Side-chain changes in a nanobody modelled against a Polaromonas DUF2958 protein

The starting design is a 121-residue nanobody that meets a DUF2958 domain-containing protein from an unclassified Polaromonas through all three CDR loops and part of its framework. All structures and outcomes described here are computational predictions, untested by experiment. Numbering runs sequentially along each chain and follows no antibody scheme.

Target sequence: MFGFTASCVGRGWSEDRSRPSQDVREKDSMKLHDEIKKRCEQYPLHSQQNVADPMLCAKLFFPLGSGAWYVAEYNPITFEAFGYVSGMDVDEWGYFSVAELLEVKVAGVFSIEVSLHFSSRPASELGILR

Starting nanobody: QVQLQESGGGLVQAGGSLRLSCAASRSTFIDLYMNWYRQPPGMQRELVATIRYDDIVYYADSVKGRFTISRDRARNTVYLQMNSLKPEDTGVYYCNALAEDADTPGNYHYWGQGTQVTVSS

Modelled complex:
């Protein structure tokens, strides 16, 4: 369940000029999913269950807010991830749906993105402890 | 630390134009998301315009058709051209950059100090 709000986005955004077509949005979601799938192919769900300092394989973020989702384990068939959520109501480890994140649109045009600069690293390098 | 420096604000009559500039101290921020916000007197800060890494732009409805965001990557600078200004456009305008750093935890936004725009009737 995603928990971020559109509080930092101004009212009155035009849907005609600021909203991509449904075909473009579907293609963008597929590209984002393919990127997450590629980055996390070595870490299926439960693969780091007994690892004290799990590897984080992807970072997802919202470009107009503080929310970040660090993926440790991912199932590309079910879109379920296990990882660390930061910058929302509570910073915590847990399960989250990549499918639900990819459906987020704020002002019709802003969505969750995958960090292209994030390389796999232990959670402890970010000060994230299990 | 990243520093953002706005300039170009001032007093202008309704119907006039101003061009705001935001110079960034590091080029990596100019390549992601750069935003302009404004804070009208006694009101909350609101998003005005966004330019994405691939130059796709978004505008608040209240400024669409009148304001243009652009960037000059060589100068690490983002601009806001404001035409057909109205008294309602009065406020402090802030530059904002997304600092998505893979080696630092979090999703962090940097803010400039703001530049005052006053539109007289």
């Amino acid at each position: 369940m995603f928990g971020f709000t559109a509080s930092c986005v101004g009212r009155g955004w035009s849907e005609d000029r600021s909203r991509p077509s449904q075909d473009v949005r579907e293609k963008d979601s597929m590209k984002l999913h393919d990127e997450i799938k590629k980055r996390c192919e070595q870490y299926p769900l439960h693969s780091q269950q007994n690892v004290a300092d799990p590897m984080l394989c992807a970072k997802l973020f919202f470009p107009l807010g503080s929310g970040a989702w660090y993926v440790a384990e991912y199932n590309p068939i079910t879109f379920e991830a296990f990882g660390y959520v930061s910058g929302m109501d509570v910073d915590e480890w847990g399960y989250f749906s990549v499918a639900e994140l990819l459906e987020v649109k704020v002002a019709g045009v802003f969505s969750i993105e995958v960090s292209l600069h994030f390389s796999s690293r232990p959670a402890s390098e970010l000060g994230i402890l299990r | 630390q990243v520093q953002l420096q706005e300039s170009g604000g001032g007093l202008v009559q309704a119907g006039g134009s101003l061009r705001l500039s935001c110079a960034a101290s590091r080029s990596t921020f100019i390549d992601l998301y750069m935003n302009w916000y404004r804070q009208p007197p006694g009101m909350q800060r609101e998003l005005v315009a966004t330019i994405r890494y691939d130059d796709i732009v978004y505008y608040a409805d209240s400024v669409k058709g009148r304001f243009t965001i652009s960037r000059d990557r060589a100068r690490n600078t983002v601009y806001l051209q404001m035409n057909s200004l109205k008294p309602e456009d009065t406020g402090v305008y802030y530059c904002n950059a997304l600092a998505e750093d893979a080696d630092t935890p979090g999703n962090y936004h940097y803010w400039g100090q703001g530049t005052q725009v006053t539109v007289s009737s």

The nanobody's Tyr33, Tyr58 and Leu98 cover a hydrophobic patch around target Phe61, Pro63, Val109 and Phe110. CDR3 adds polar contacts, including a salt bridge from Glu100 to target Lys59, while the framework rests near target Trp13. Each variant is made from, and compared with, the best design so far, called the incumbent.

With N107S in CDR3, the modelled interaction gets weaker. Asn107 lies against target Phe61 and Ser66 and hydrogen-bonds to the backbone of Phe62 and Gly65. The variant cannot be placed reliably, but serine may be too short to make these bonds.

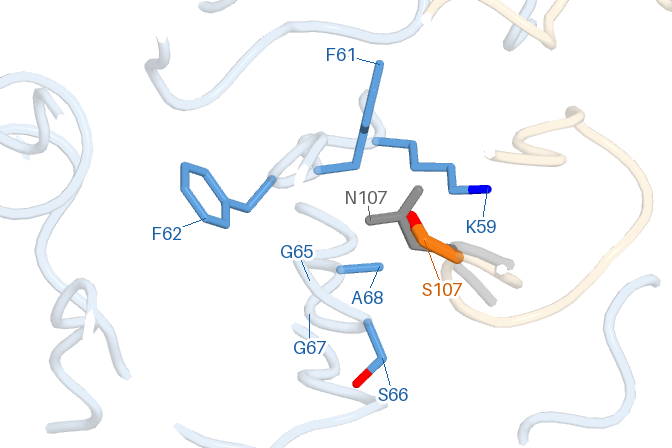
N107S near target Phe61, Phe62, Gly65 and Ser66, with the old side chain gray, the new one orange and target residues blue. Dashes in these pictures mark polar contacts in a single prediction; the description keeps to bonds found in a majority of the models.

The variant combining Y33V in CDR1 with L98I and A102F in CDR3 is expected to be a weaker binder. Val33 keeps target Pro63 but loses the tyrosine's contact with Phe110 and hydrogen bond to Glu113. Ile98 preserves the leucine's contacts, and Phe102 leans on target Arg121 in place of a backbone hydrogen bond. The missing tyrosine is a plausible cause, though it is not isolated.

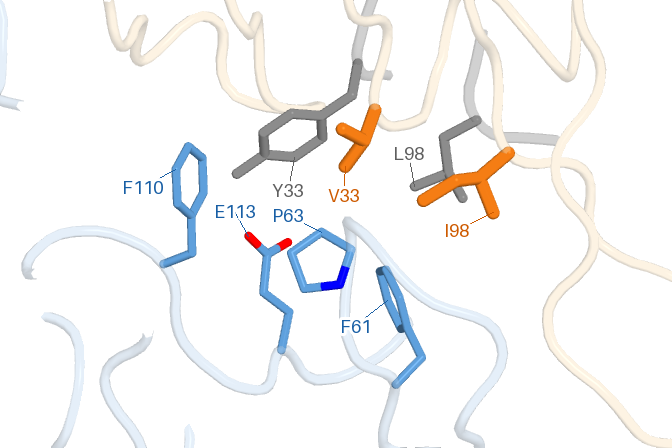
Y33V and L98I with target Phe61, Pro63, Phe110 and Glu113.

G106M, in CDR3, probably weakens the modelled interaction. The glycine backbone hydrogen-bonds to target Lys59 and Tyr70, whereas methionine only grazes Tyr70. A new backbone bond from neighbouring Pro105 to target Ser86 seems not to compensate.

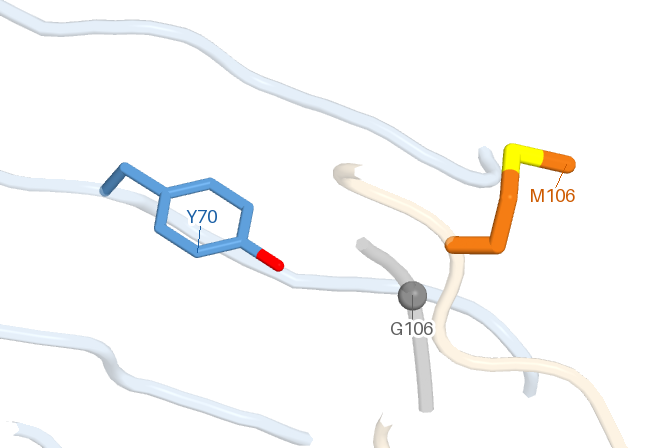
G106M beside target Tyr70.

Making Y53K and Y58S in CDR2 together with H109F in CDR3 gives a much weaker predicted binder, with no dependable placement. Tyr53 has little contact to lose, but serine cannot match Tyr58's coverage of target Trp13, Val109 and Phe110. Nor can a phenylalanine side chain hydrogen-bond to the backbone of target Gly65, as His109 does. Either loss could contribute.

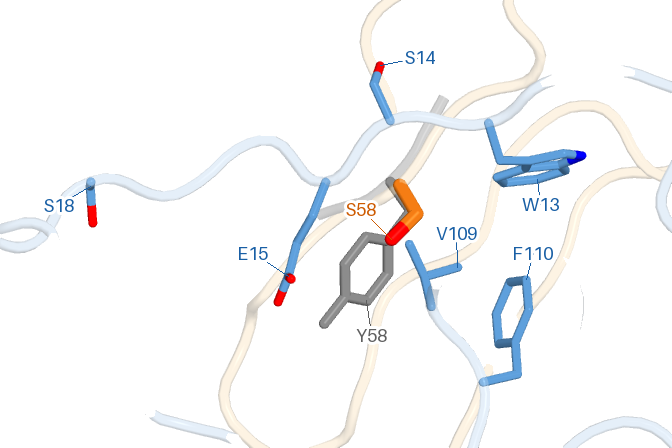
Y58S with target Trp13, Val109 and Phe110.

The modelled interaction gets weaker with E100R in CDR3. Glu100 pairs with target Lys59, hydrogen-bonds to Ser115 and lies against Phe61, while arginine merely brushes Leu116. Reversing the charge removes the salt bridge, suggesting that this site prefers an acid.

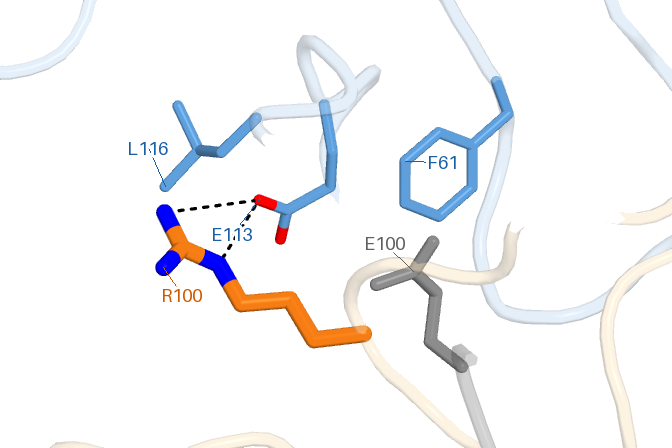
E100R with target Phe61, Glu113 and Leu116, the old binder laid onto the new pose.

The D31I variant, changed in CDR1, is expected to be a stronger binder and becomes the incumbent. Neither side chain touches the target consistently. Elsewhere, Glu100 loses its hydrogen bond to target Ser115 and Asn107 its contact with Ser66, so the contacts do not explain the gain.

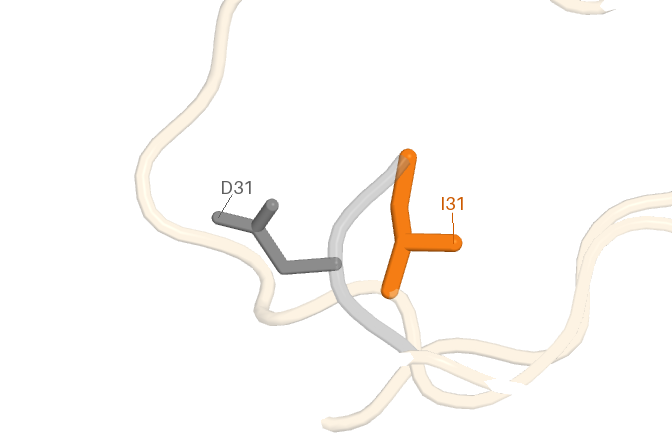
D31I, the old binder laid onto the new pose, with no target residue close enough to draw.

G106D makes the modelled interaction weaker. Aspartate trades the glycine's backbone bond to target Tyr70 for a hydrogen bond to Ser86, and Pro105 gains backbone bonds to both. However, the new carboxylate sits close to target Asp91, and repulsion may outweigh these additions.

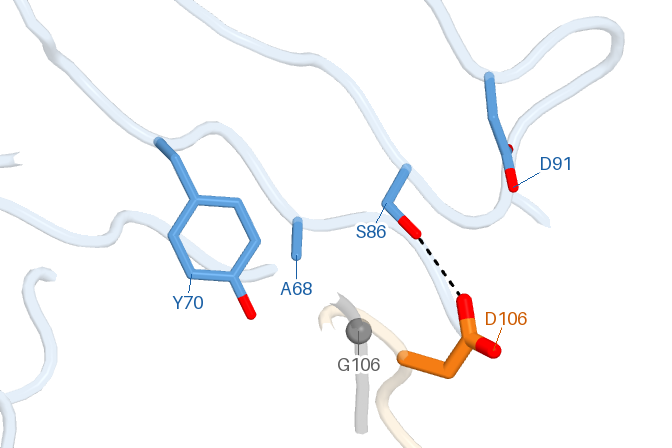
G106D among target Tyr70, Ser86 and Asp91.

A variant with Y33T, L98F and E100Q is expected to be a far weaker binder, and its position on the target is uncertain. Threonine lacks the ring that Tyr33 lays over target Phe61 and Pro63, phenylalanine may crowd Leu98's place on the same pair, and neutral glutamine cannot form the salt bridge to Lys59. These effects cannot be separated.

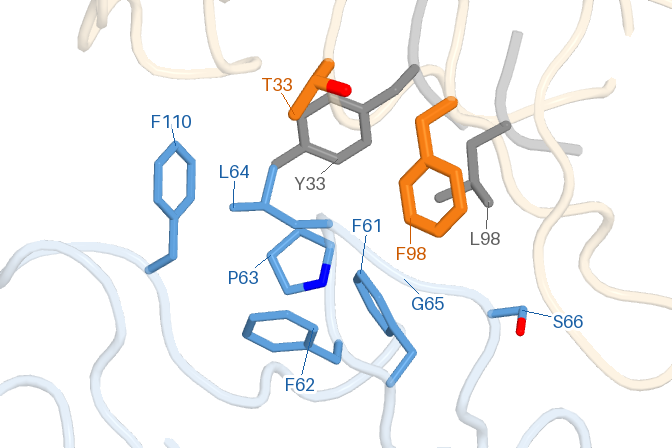
L98F and Y33T with target Phe61, Pro63 and Phe110.

When Y33F is combined with E100V and T104M in CDR3, the modelled interaction gets much weaker. No trustworthy arrangement emerges. Phenylalanine keeps the ring but lacks the hydroxyl for bonding to target Glu113, and valine offers Lys59 no charge. Thr104 only skims target Tyr70 and Leu126, so the two polar losses are the likelier explanation.

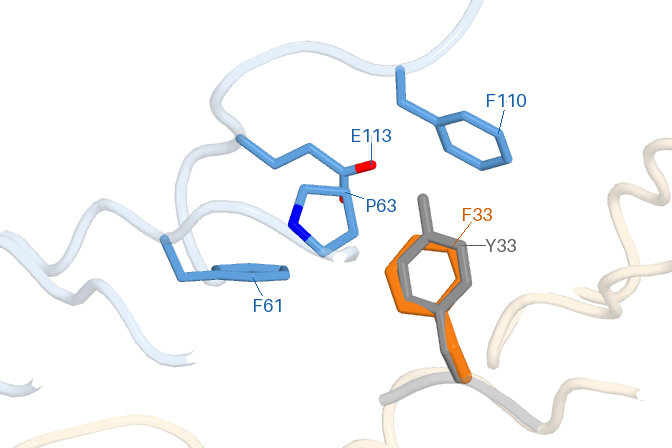
Y33F with target Phe61, Pro63, Phe110 and Glu113, the variant laid onto the earlier design's pose.

P105G, in CDR3, strengthens the modelled interaction and is carried forward with D31I. The nanobody adopts a different pose, in which the proline's contacts with target Tyr70 and Ile128 give way to a glycine backbone hydrogen bond to Ser115. Without the proline ring, the loop may be free to take a better-fitting shape.

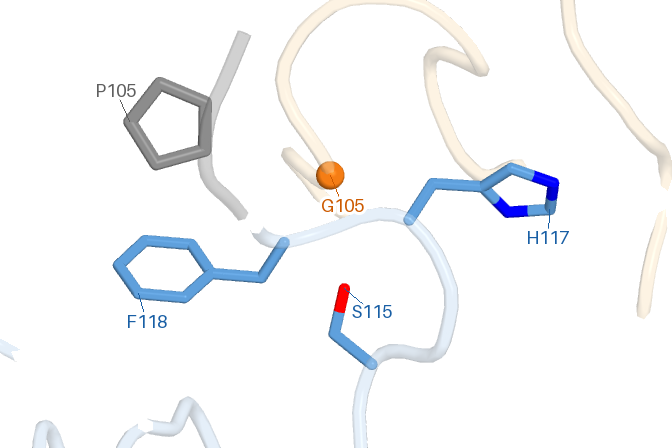
P105G near target Ser115, His117 and Phe118, the old binder laid onto the new pose.

Introducing R52K and Y58E in CDR2 along with G105N yields a far weaker predicted binder. The pose shifts, and Lys52 forms salt bridges with target Asp28 and Glu113, where arginine only grazed Val109. Glu58 retains target Val109 but gives up the tyrosine's contacts with Ala107 and Phe110. The backbone bond at position 105 moves from target Ser115 to Lys59, and Glu100 loses its bond to the backbone of target His117.

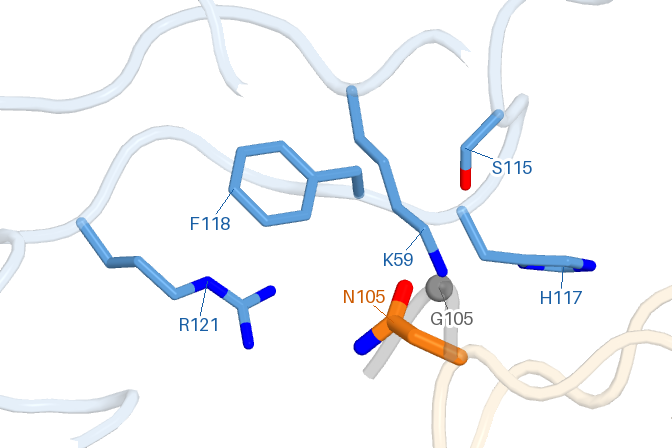
G105N with target Lys59, Ser115, His117 and Phe118.

With G105N alone, the modelled interaction gets much weaker. Asparagine again bonds through its backbone to target Lys59 and now touches Phe118. The pose shifts, and despite new contacts from Arg52 and Asp103, Glu100 loses its hold on target Ser115, Leu116 and His117. The added side chain may displace the loop. Since this change suffices for a large loss, the preceding variant says little about R52K or Y58E.

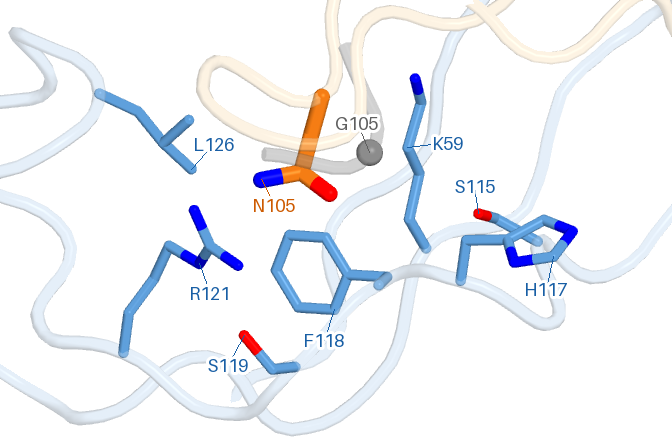
G105N with target Lys59, Ser115, His117, Phe118 and Arg121.

The H109V variant is expected to be a weaker binder. Histidine hydrogen-bonds to the backbone of target Pro63 and Gly65, whereas valine, in a different pose, simply rests against Ser66. This stretch of exposed backbone appears to need a polar partner.

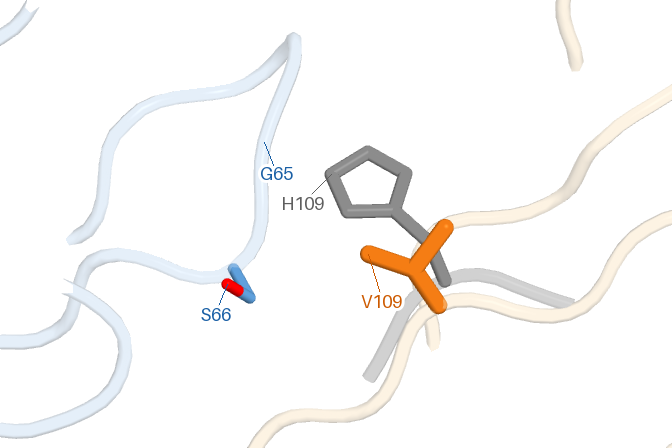
H109V beside target Gly65 and Ser66, the old binder laid onto the new pose.

V57T, in CDR2, leaves the modelled interaction essentially unchanged, and the incumbent stays. Although the pose shifts, both similarly sized side chains make only glancing contact with target Val109, so the added hydroxyl seems to matter little.

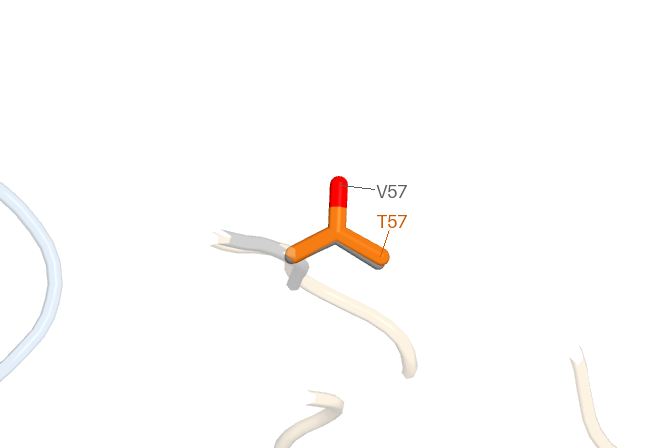
V57T, the old binder laid onto the new pose, with no target residue near enough to draw.

Combining Y53E and I56G in CDR2 with G106R gives a variant expected to be a stronger binder, and all three changes are kept. In a new pose, Glu53 touches and hydrogen-bonds to target His117, where tyrosine had no lasting contact, while Gly56 gives up the isoleucine's contact with Val109. Arg106 lies along target Leu126 and bonds to its backbone, where glycine only brushed Lys59. Its length and polar tip may provide what methionine and aspartate did not, but the background differs and no single change can be credited.

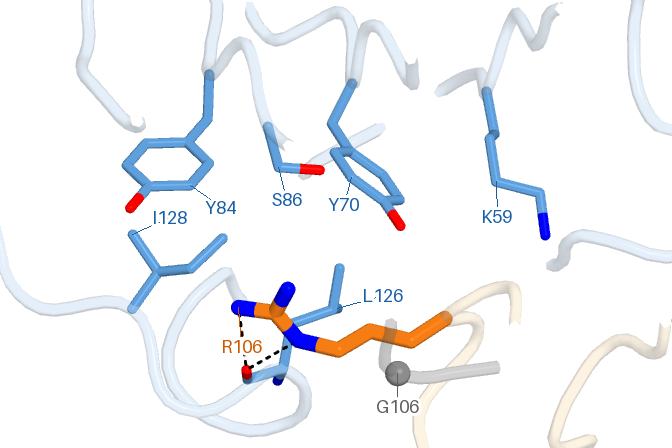
G106R with target Lys59, Tyr70, Leu126 and Ile128.

The modelled interaction gets far weaker with Y59L in CDR2 plus E100T and N107G. Nanobody position 59 stays clear of the target. Thr100, however, loses the salt bridge to target Lys59 and the bond to Ser115, and Gly107 loses the asparagine's bond to that same lysine. Thr104's backbone also lets go of target Arg121. Stripping the lysine of these partners is the likely cause.

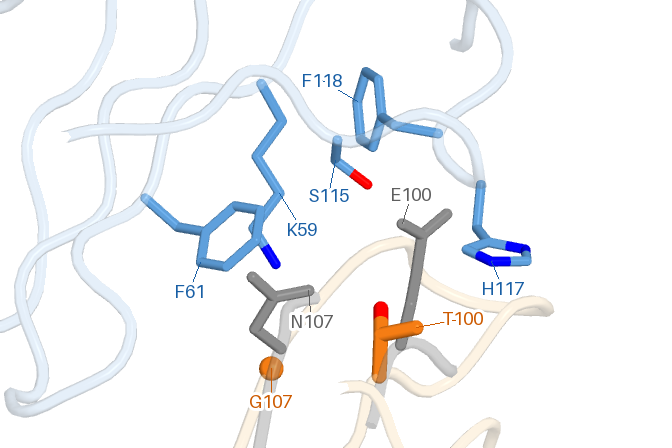
E100T and N107G with target Lys59, Phe61, Ser115 and His117.

A variant carrying L32H and Y33A in CDR1 with H109N is expected to be a much weaker binder. His32 keeps the leucine's contact with target Phe61, and Asn109 keeps the bond to Gly65 while losing Leu64. Ala33 forfeits all the tyrosine's contacts, with target Pro63, Phe110 and Glu113. That is the most evident loss, although the changes act together.

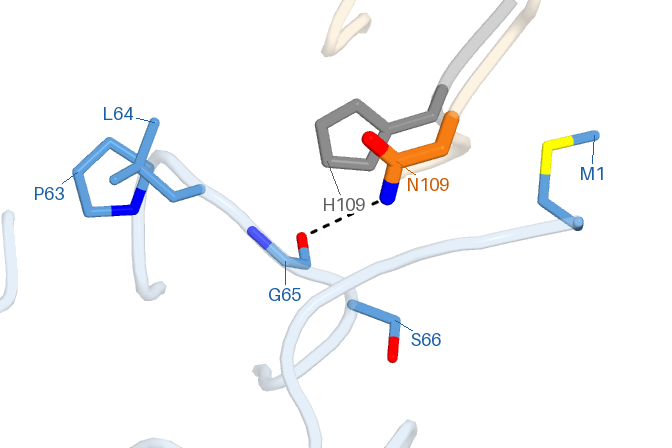
H109N with target Pro63, Leu64 and Gly65.

The best design overall carries D31I, Y53E, I56G, P105G and G106R. It is expected to be a far stronger binder than the starting nanobody, and its interface is predicted with confidence.

Final nanobody: QVQLQESGGGLVQAGGSLRLSCAASRSTFIILYMNWYRQPPGMQRELVATIREDDGVYYADSVKGRFTISRDRARNTVYLQMNSLKPEDTGVYYCNALAEDADTGRNYHYWGQGTQVTVSS

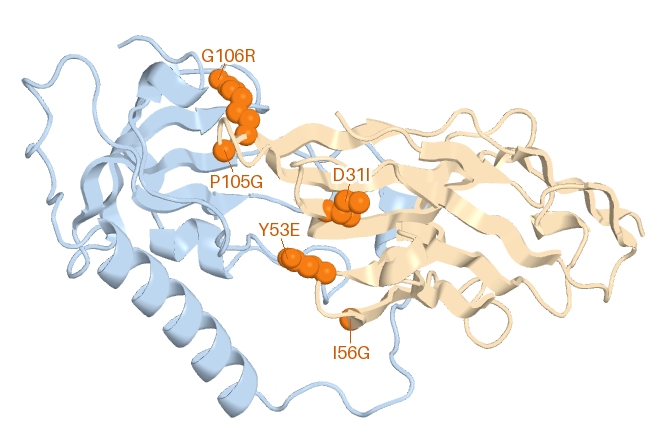
The final complex, with the target pale blue, the nanobody pale orange and side chains that differ from the start as orange spheres.

The predictions favor a binder that covers the target's hydrophobic patch, from Phe61, Pro63 and Leu64 to Val109 and Phe110, with aromatic and aliphatic side chains, here Leu32, Tyr33, Leu47, Tyr58 and Leu98. Tyr33 also bonds to target Glu113, and every variant replacing it is predicted to be weaker, though always alongside other changes. Target Lys59 is best met by an acid at position 100 and an amide at 107, and the backbone of target Gly65 by histidine at 109.

They also favor glycine at 105, in a loop whose backbone bonds to target Lys59 and Arg121. Glu53 and Arg106 extend the interface to target His117 and Leu126, but are supported only jointly with Gly56, while the benefit of Ile31 remains unexplained. The changes to avoid are a positive or neutral residue at 100, a shorter side chain at 107, a nonpolar one at 109, asparagine at 105, and an acid at 106 near target Asp91.